# Substitutions in a minibinder against a Mycobacteriales tautomerase family protein

The target is a tautomerase family protein from Mycobacteriales.

Target sequence: MPFLHIRTSAGAFSDSAVDTLVARLTEASWRAESIPDTPQARLKAVAFHDEIPPGRTYCGGLKADELVALVLVDFTVGEGVLDPVRRDRFAADLERAARDTATDLGGRRLVTSVTFDEVPDGRWGRGGRIIRLPEMAAAAGFEHLREIAER

Starting minibinder sequence: GKIKLFRIRNRILLEAELEENFYIILYVSGDDVYVYIVRDGEAFEVAQTSLKDYNLEEMMKQVKERYKENIELIMEELKELDKYLKKILQ

Every structure and binding outcome here comes from computational prediction, not from measurement.

## F6N and E42Q

With F6N and E42Q, predicted affinity decreases, and the starting design remains the reference. Binder Phe6, on the first strand, rests against target Leu145 and Arg146. Asn6 reaches both, but a small polar amide is probably a poorer partner for leucine than an aromatic ring. Binder position 42 makes no lasting target contact as either Glu or Gln.

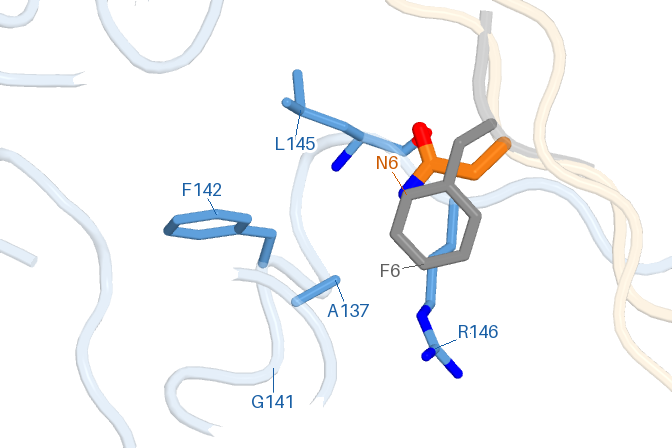
F6N near target Leu145 and Arg146, with the old side chain gray, the new one orange and target residues blue. The close-ups each come from a single predicted structure, whose polar contacts are dashed; the text goes by what most predictions agree on, which may be fewer bonds.

## R11A, E15Y and Y27D

Combining R11A, E15Y and Y27D is expected to reduce affinity sharply, and the complex cannot be modelled reliably. In the reference, binder Arg11 and Glu15 form salt bridges with target Asp121 and Arg146, respectively. Binder Tyr27 hydrogen-bonds to Asp121 and covers target Leu133 and Pro134. The substitutions remove these side chains together and may also set Asp27 against a like charge.

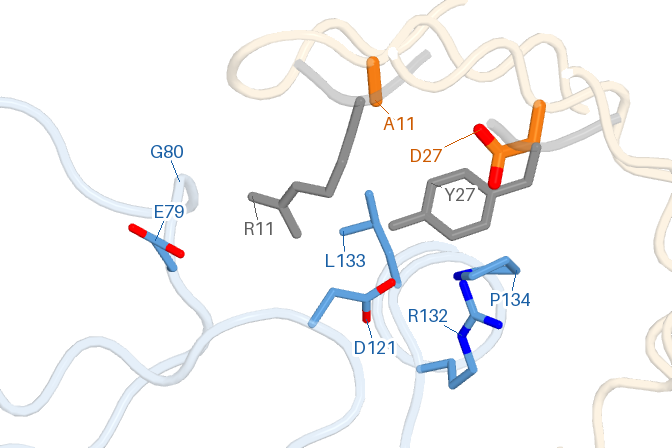
Y27D and R11A near target Glu79, Asp121, Leu133 and Pro134.

## A43T and Y84R

Predicted binding is weaker with A43T and Y84R. On the binder's fifth strand, Thr43 touches target Glu135 just as Ala43 does. On its second helix, Tyr84 leans on target Ala149, whereas Arg84 finds no stable partner. That lost nonpolar contact could explain the decline, although the bulkier threonine may contribute.

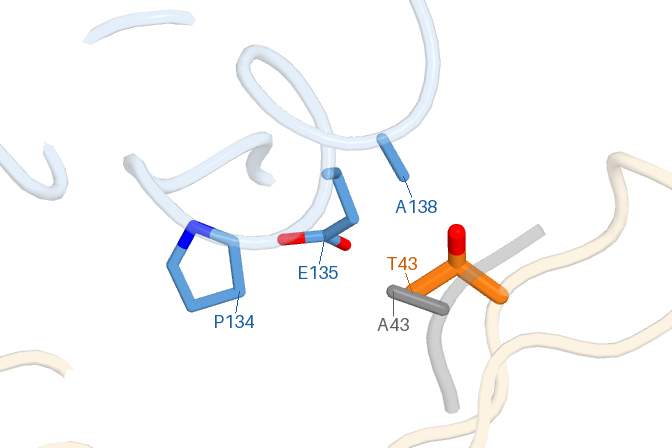
A43T beside target Pro134, Glu135 and Ala138.

## K2A, Y36L and E77Y

Computed binding goes down for K2A, Y36L and E77Y. Binder Tyr36, on the fourth strand, lies against target Pro134 and hydrogen-bonds to Glu135. Leu36 has no hydroxyl and retains only the proline contact. Binder Tyr77 gives up the salt bridge from Glu77 to target Arg151, while position 2 is peripheral before and after.

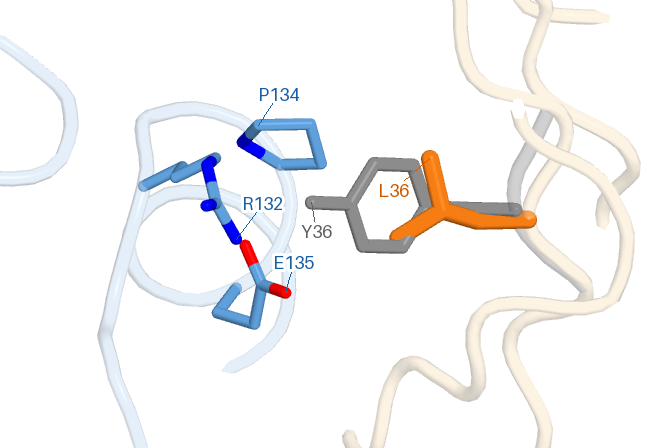
Y36L near target Pro134 and Glu135.

## R11Y, S29N and Y36N

The variant with R11Y, S29N and Y36N has lower predicted affinity. Binder Tyr11 hydrogen-bonds to target Glu79 and the Asp121 backbone, but cannot reproduce arginine's salt bridge to Asp121. Binder Asn29 preserves serine's hydrogen bond to that aspartate. Binder Asn36 still meets target Pro134 but loses Glu135, so removing the ring at 36 is again a possible cost.

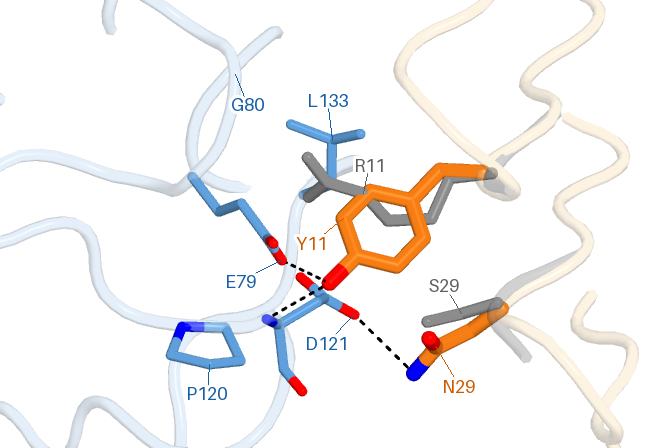
R11Y and S29N around target Glu79, Asp121 and Leu133.

## R11M and I25V

Predicted affinity increases with R11M and I25V, and this variant becomes the reference. Met11, on the binder's second strand, forfeits arginine's salt bridge and hydrogen bond, yet stays against target Glu79 and Asp121 and also reaches Leu133. A flexible nonpolar chain may suit this spot because it covers the leucine without burying a charge. Binder Val25 maintains isoleucine's contact with target Pro134. The hydrogen bond from binder Tyr36 to target Glu135 disappears, so it seems dispensable.

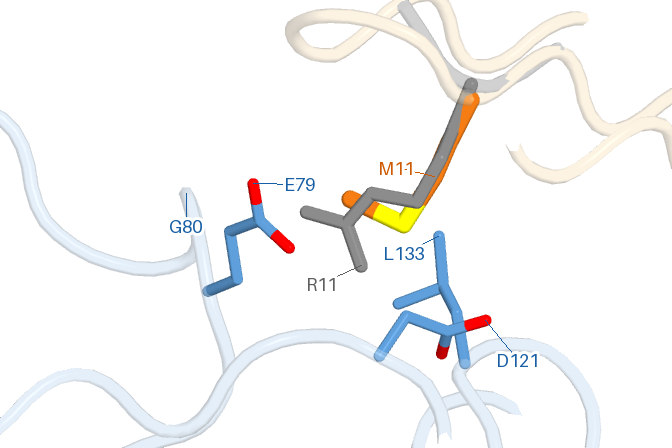
R11M among target Glu79, Asp121 and Leu133.

## Y34F and G41R

Together, Y34F and G41R are expected to enhance affinity, and both are carried forward. Binder Phe34 loses tyrosine's hydrogen bond to target Arg132 but keeps its ring against that residue. In a binder loop, Gly41 only grazes the target, whereas Arg41 extends to target Pro36 and hydrogen-bonds to the backbone of Ala139 and Ala140.

Those alanines end a helix, where exposed carbonyls are natural partners for a guanidinium group. This plausibly drives the gain, although the binder also repositions and neither substitution is tested alone.

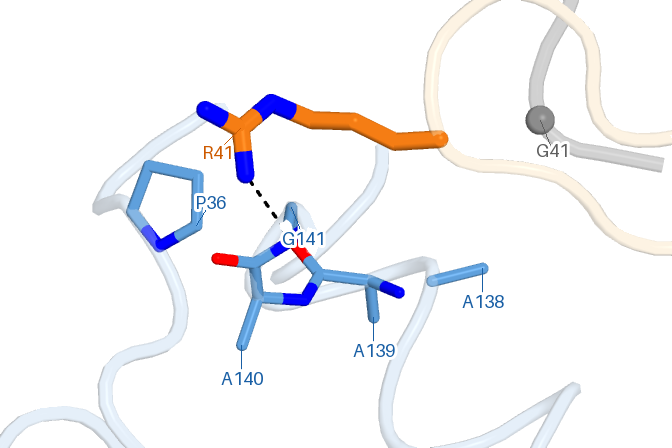
G41R beside target Pro36, Ala139 and Ala140.

## R41L and E45R

R41L and E45R weaken predicted binding. Binder Leu41 cannot donate side-chain hydrogen bonds and only brushes target Ala138 and Ala139. Binder Arg45 pairs with target Glu135, but places a positive charge near target Arg132, the salt-bridge partner of Glu45. The binder settles differently, and either substitution could be responsible.

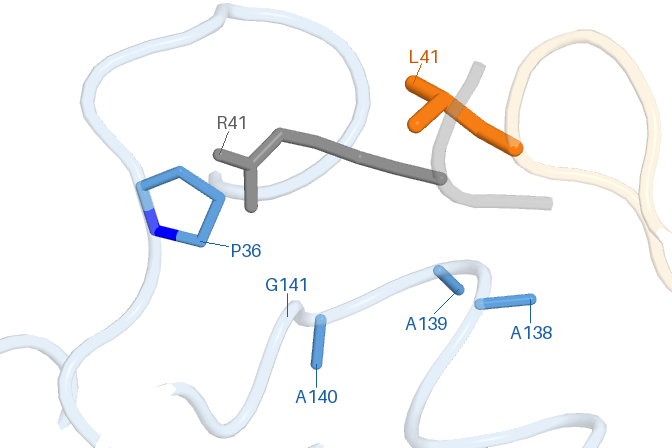
R41L near target Ala138, Ala139 and Ala140.

## M11K and R41Q

With M11K and R41Q, computed binding falls. Binder Lys11 gains a salt bridge to target Glu79, but Gln41 makes only glancing contacts and loses arginine's hydrogen bonds to target Ala139 and Ala140. The binder moves as well. A new charge pair evidently does not guarantee a better predicted interface.

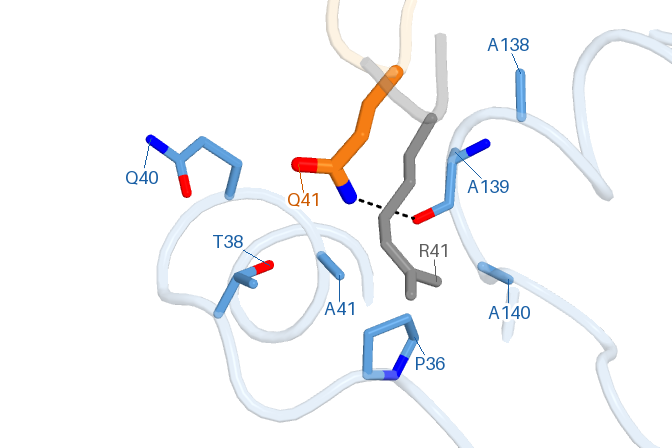
R41Q near target Pro36, Ala139 and Ala140.

## I8L and Y36D

Predicted affinity drops steeply with I8L and Y36D, and no dependable binding arrangement emerges. In the reference, binder Ile8 sits on the first strand against target Gly80, Leu133 and Leu145. Leucine is similarly hydrophobic but branches differently and may fit less well. Asp36 replaces the binder ring over target Pro134 with a charge that could repel nearby Glu135. The two effects cannot be separated.

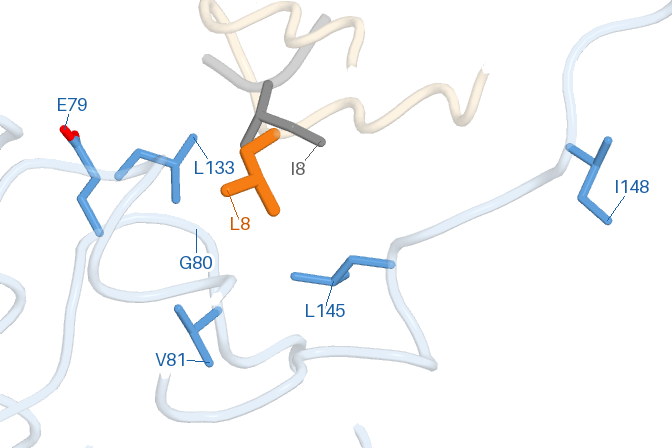
I8L near target Gly80, Leu133 and Leu145.

## F6Y, E15L and L56V

Predicted binding is stronger with F6Y, E15L and L56V, making this the new reference. Binder Tyr6 keeps phenylalanine's contacts with target Leu145 and Arg146 and extends to Ala149. By now binder Glu15 lies against target Phe142 without its original salt bridge, and Leu15 offers that ring a nonpolar neighbour. Both changes may improve coverage of this hydrophobic surface. Binder position 56, in the first helix, has no persistent target contact with either residue.

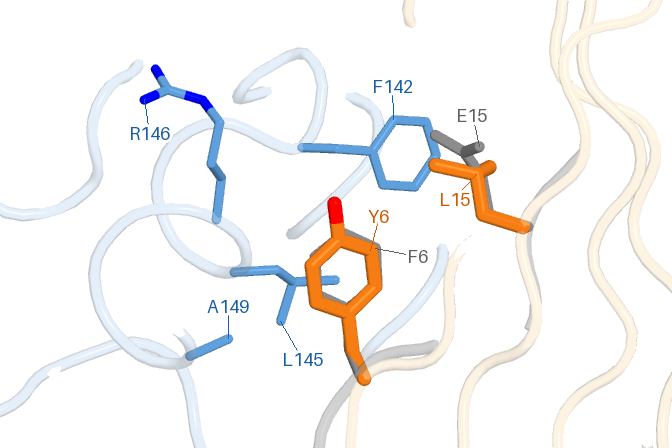
F6Y and E15L beside target Phe142, Leu145, Arg146 and Ala149.

## I8Q and F34E

I8Q with F34E is expected to reduce affinity greatly. Binder Ile8 nestles among target Gly80, Leu133, Leu145 and Ile148, while polar Gln8 only skims Glu79 and Gly80. Binder Glu34 replaces the ring contact on target Arg132 with a salt bridge. The binder changes position, and the new ion pair apparently cannot offset the lost packing.

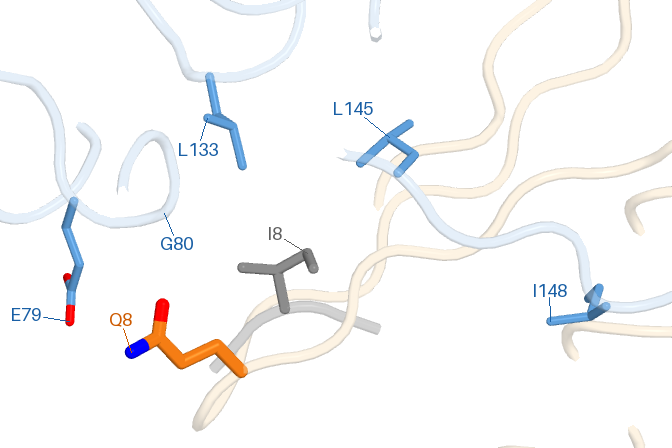
I8Q near target Gly80, Leu133, Leu145 and Ile148.

## I8K, M11N and L15I

Computed binding goes far down with I8K, M11N and L15I. Binder Lys8 leaves the hydrophobic patch for a salt bridge with target Glu79, and the shorter Asn11 loses methionine's contacts with Glu79 and Leu133. Binder Ile15 still meets target Phe142 and adds Leu145, so the polar residues at 8 and 11 are the likelier causes in this rearranged complex.

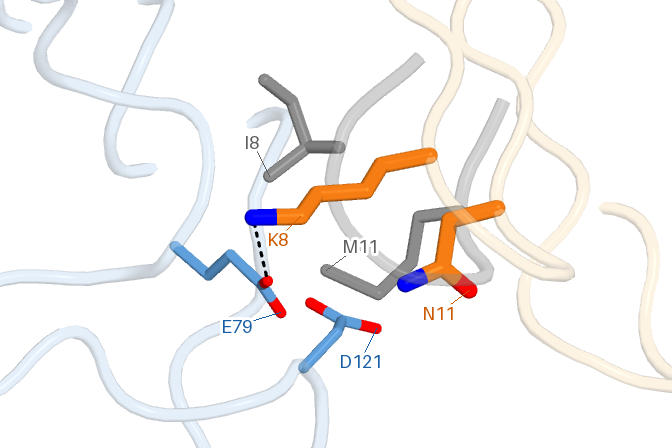
I8K and M11N near target Glu79 and Asp121, with the old binder overlaid on the new pose.

## L15E and F44K

Predicted affinity is lower with L15E and F44K. Back at binder position 15, glutamate makes only slight contact with target Phe142 and does not recover its salt bridge to Arg146. This supports a preference for leucine here. Binder position 44 forms no consistent target contact either way, though Lys44 could affect the binder's own fold.

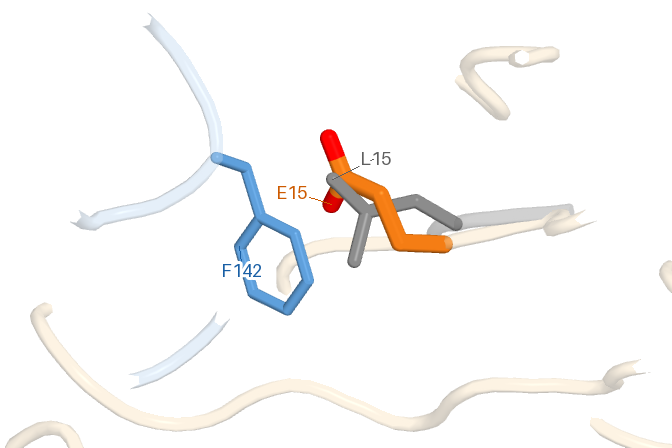
L15E next to target Phe142.

## I8Q, M11I and R41K

The combination of I8Q, M11I and R41K makes predicted binding much weaker. Binder Gln8 again abandons the hydrophobic patch, and Ile11 retains target Asp121 and Leu133 but not Glu79. Binder Lys41 touches target Ala139 without arginine's backbone hydrogen bonds, suggesting that positive charge alone is insufficient there. The binder is also displaced.

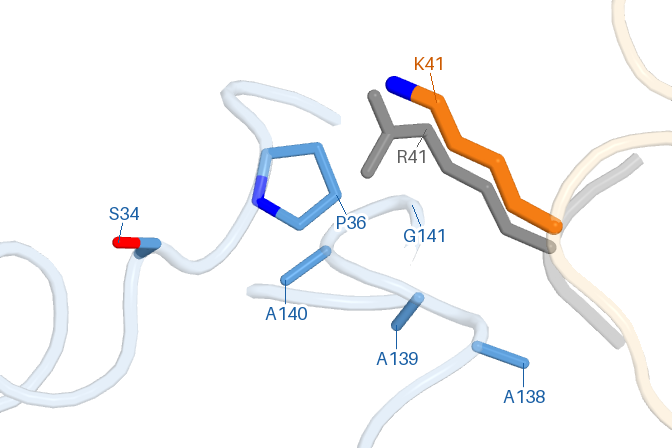
R41K near target Pro36, Ala139 and Ala140.

## Y6F, F34Q and R41V

A large decrease in predicted affinity follows Y6F, F34Q and R41V. Binder Phe6 no longer reaches target Ala149, and Gln34 scarcely meets target Arg132. Binder Val41 contacts target Ala139 but loses Pro36 and the backbone hydrogen bonds. These losses at separate sites probably add up.

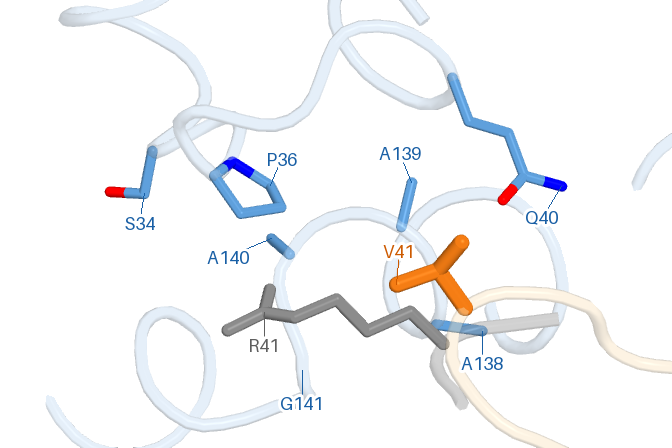
R41V near target Pro36, Ala139 and Ala140.

## Y36M and A43G

Y36M and A43G lower predicted affinity markedly. Binder Met36 keeps target Pro134 and adds Arg132. Binder Gly43 loses alanine's contact with target Glu135 and instead makes a backbone hydrogen bond to target Arg129 as the binder reorients. These contacts do not readily explain so large a decline, although glycine may loosen the strand.

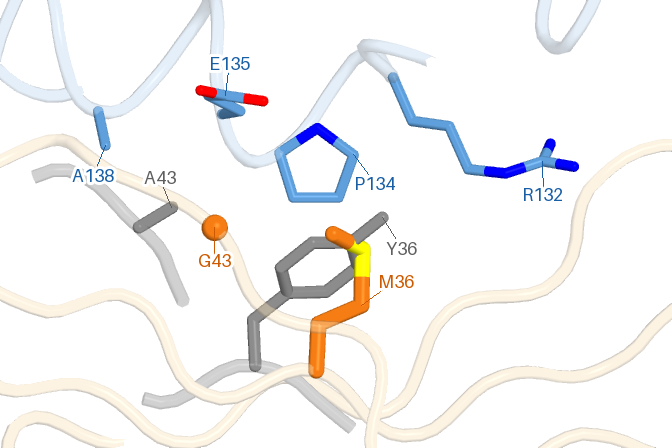
Y36M and A43G around target Arg132, Pro134 and Glu135.

## The resulting design

The best design overall carries F6Y, R11M, E15L, I25V, Y34F, G41R and L56V. Its predicted binding is far stronger than that of the starting design, and its interface is modelled with confidence.

Final sequence: GKIKLYRIRNMILLLAELEENFYIVLYVSGDDVFVYIVRDREAFEVAQTSLKDYNVEEMMKQVKERYKENIELIMEELKELDKYLKKILQ

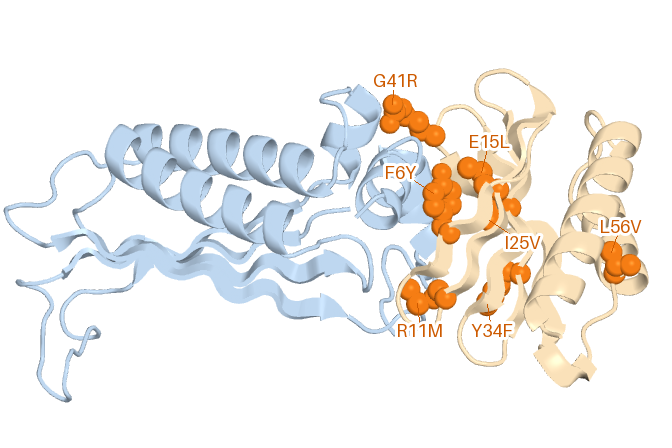
The whole final complex, with the target pale blue, the binder pale orange and side chains that differ from the start as orange spheres.

## What the predictions favor on this target

The predictions favor a binder sheet that lays nonpolar side chains over target Leu133, Pro134, Phe142, Leu145 and Ile148. Binder Ile8 appears central: every variant replacing it has much weaker predicted binding, though each carries other substitutions too. Around it, the preferred binder residues are Tyr6 reaching target Ala149, flexible Met11 beside Leu133, and Leu13 on Pro134 and Leu145. Binder Leu15, Tyr23, Val25 and Val38 surround target Phe142. Aromatic rings are favored at binder positions 34 and 36, against target Arg132 and Pro134, with a small alanine at 43.

Polar contacts complete the modelled interface. Binder Arg41 hydrogen-bonds to the backbone of target Ala139 and Ala140, which no replacement tried reproduces. Binder Tyr27 and Ser29 hydrogen-bond to target Asp121. Binder Arg9 pairs with target Glu79 and Glu118, and binder Glu42 with target Lys44, although the value of these pairs is not tested separately.

The predictions argue against polar or charged residues at binder positions 8 and 15, removing the rings at 6, 27, 34 or 36, and replacing Arg41. Above all, they disfavor giving up close nonpolar packing to gain a salt bridge.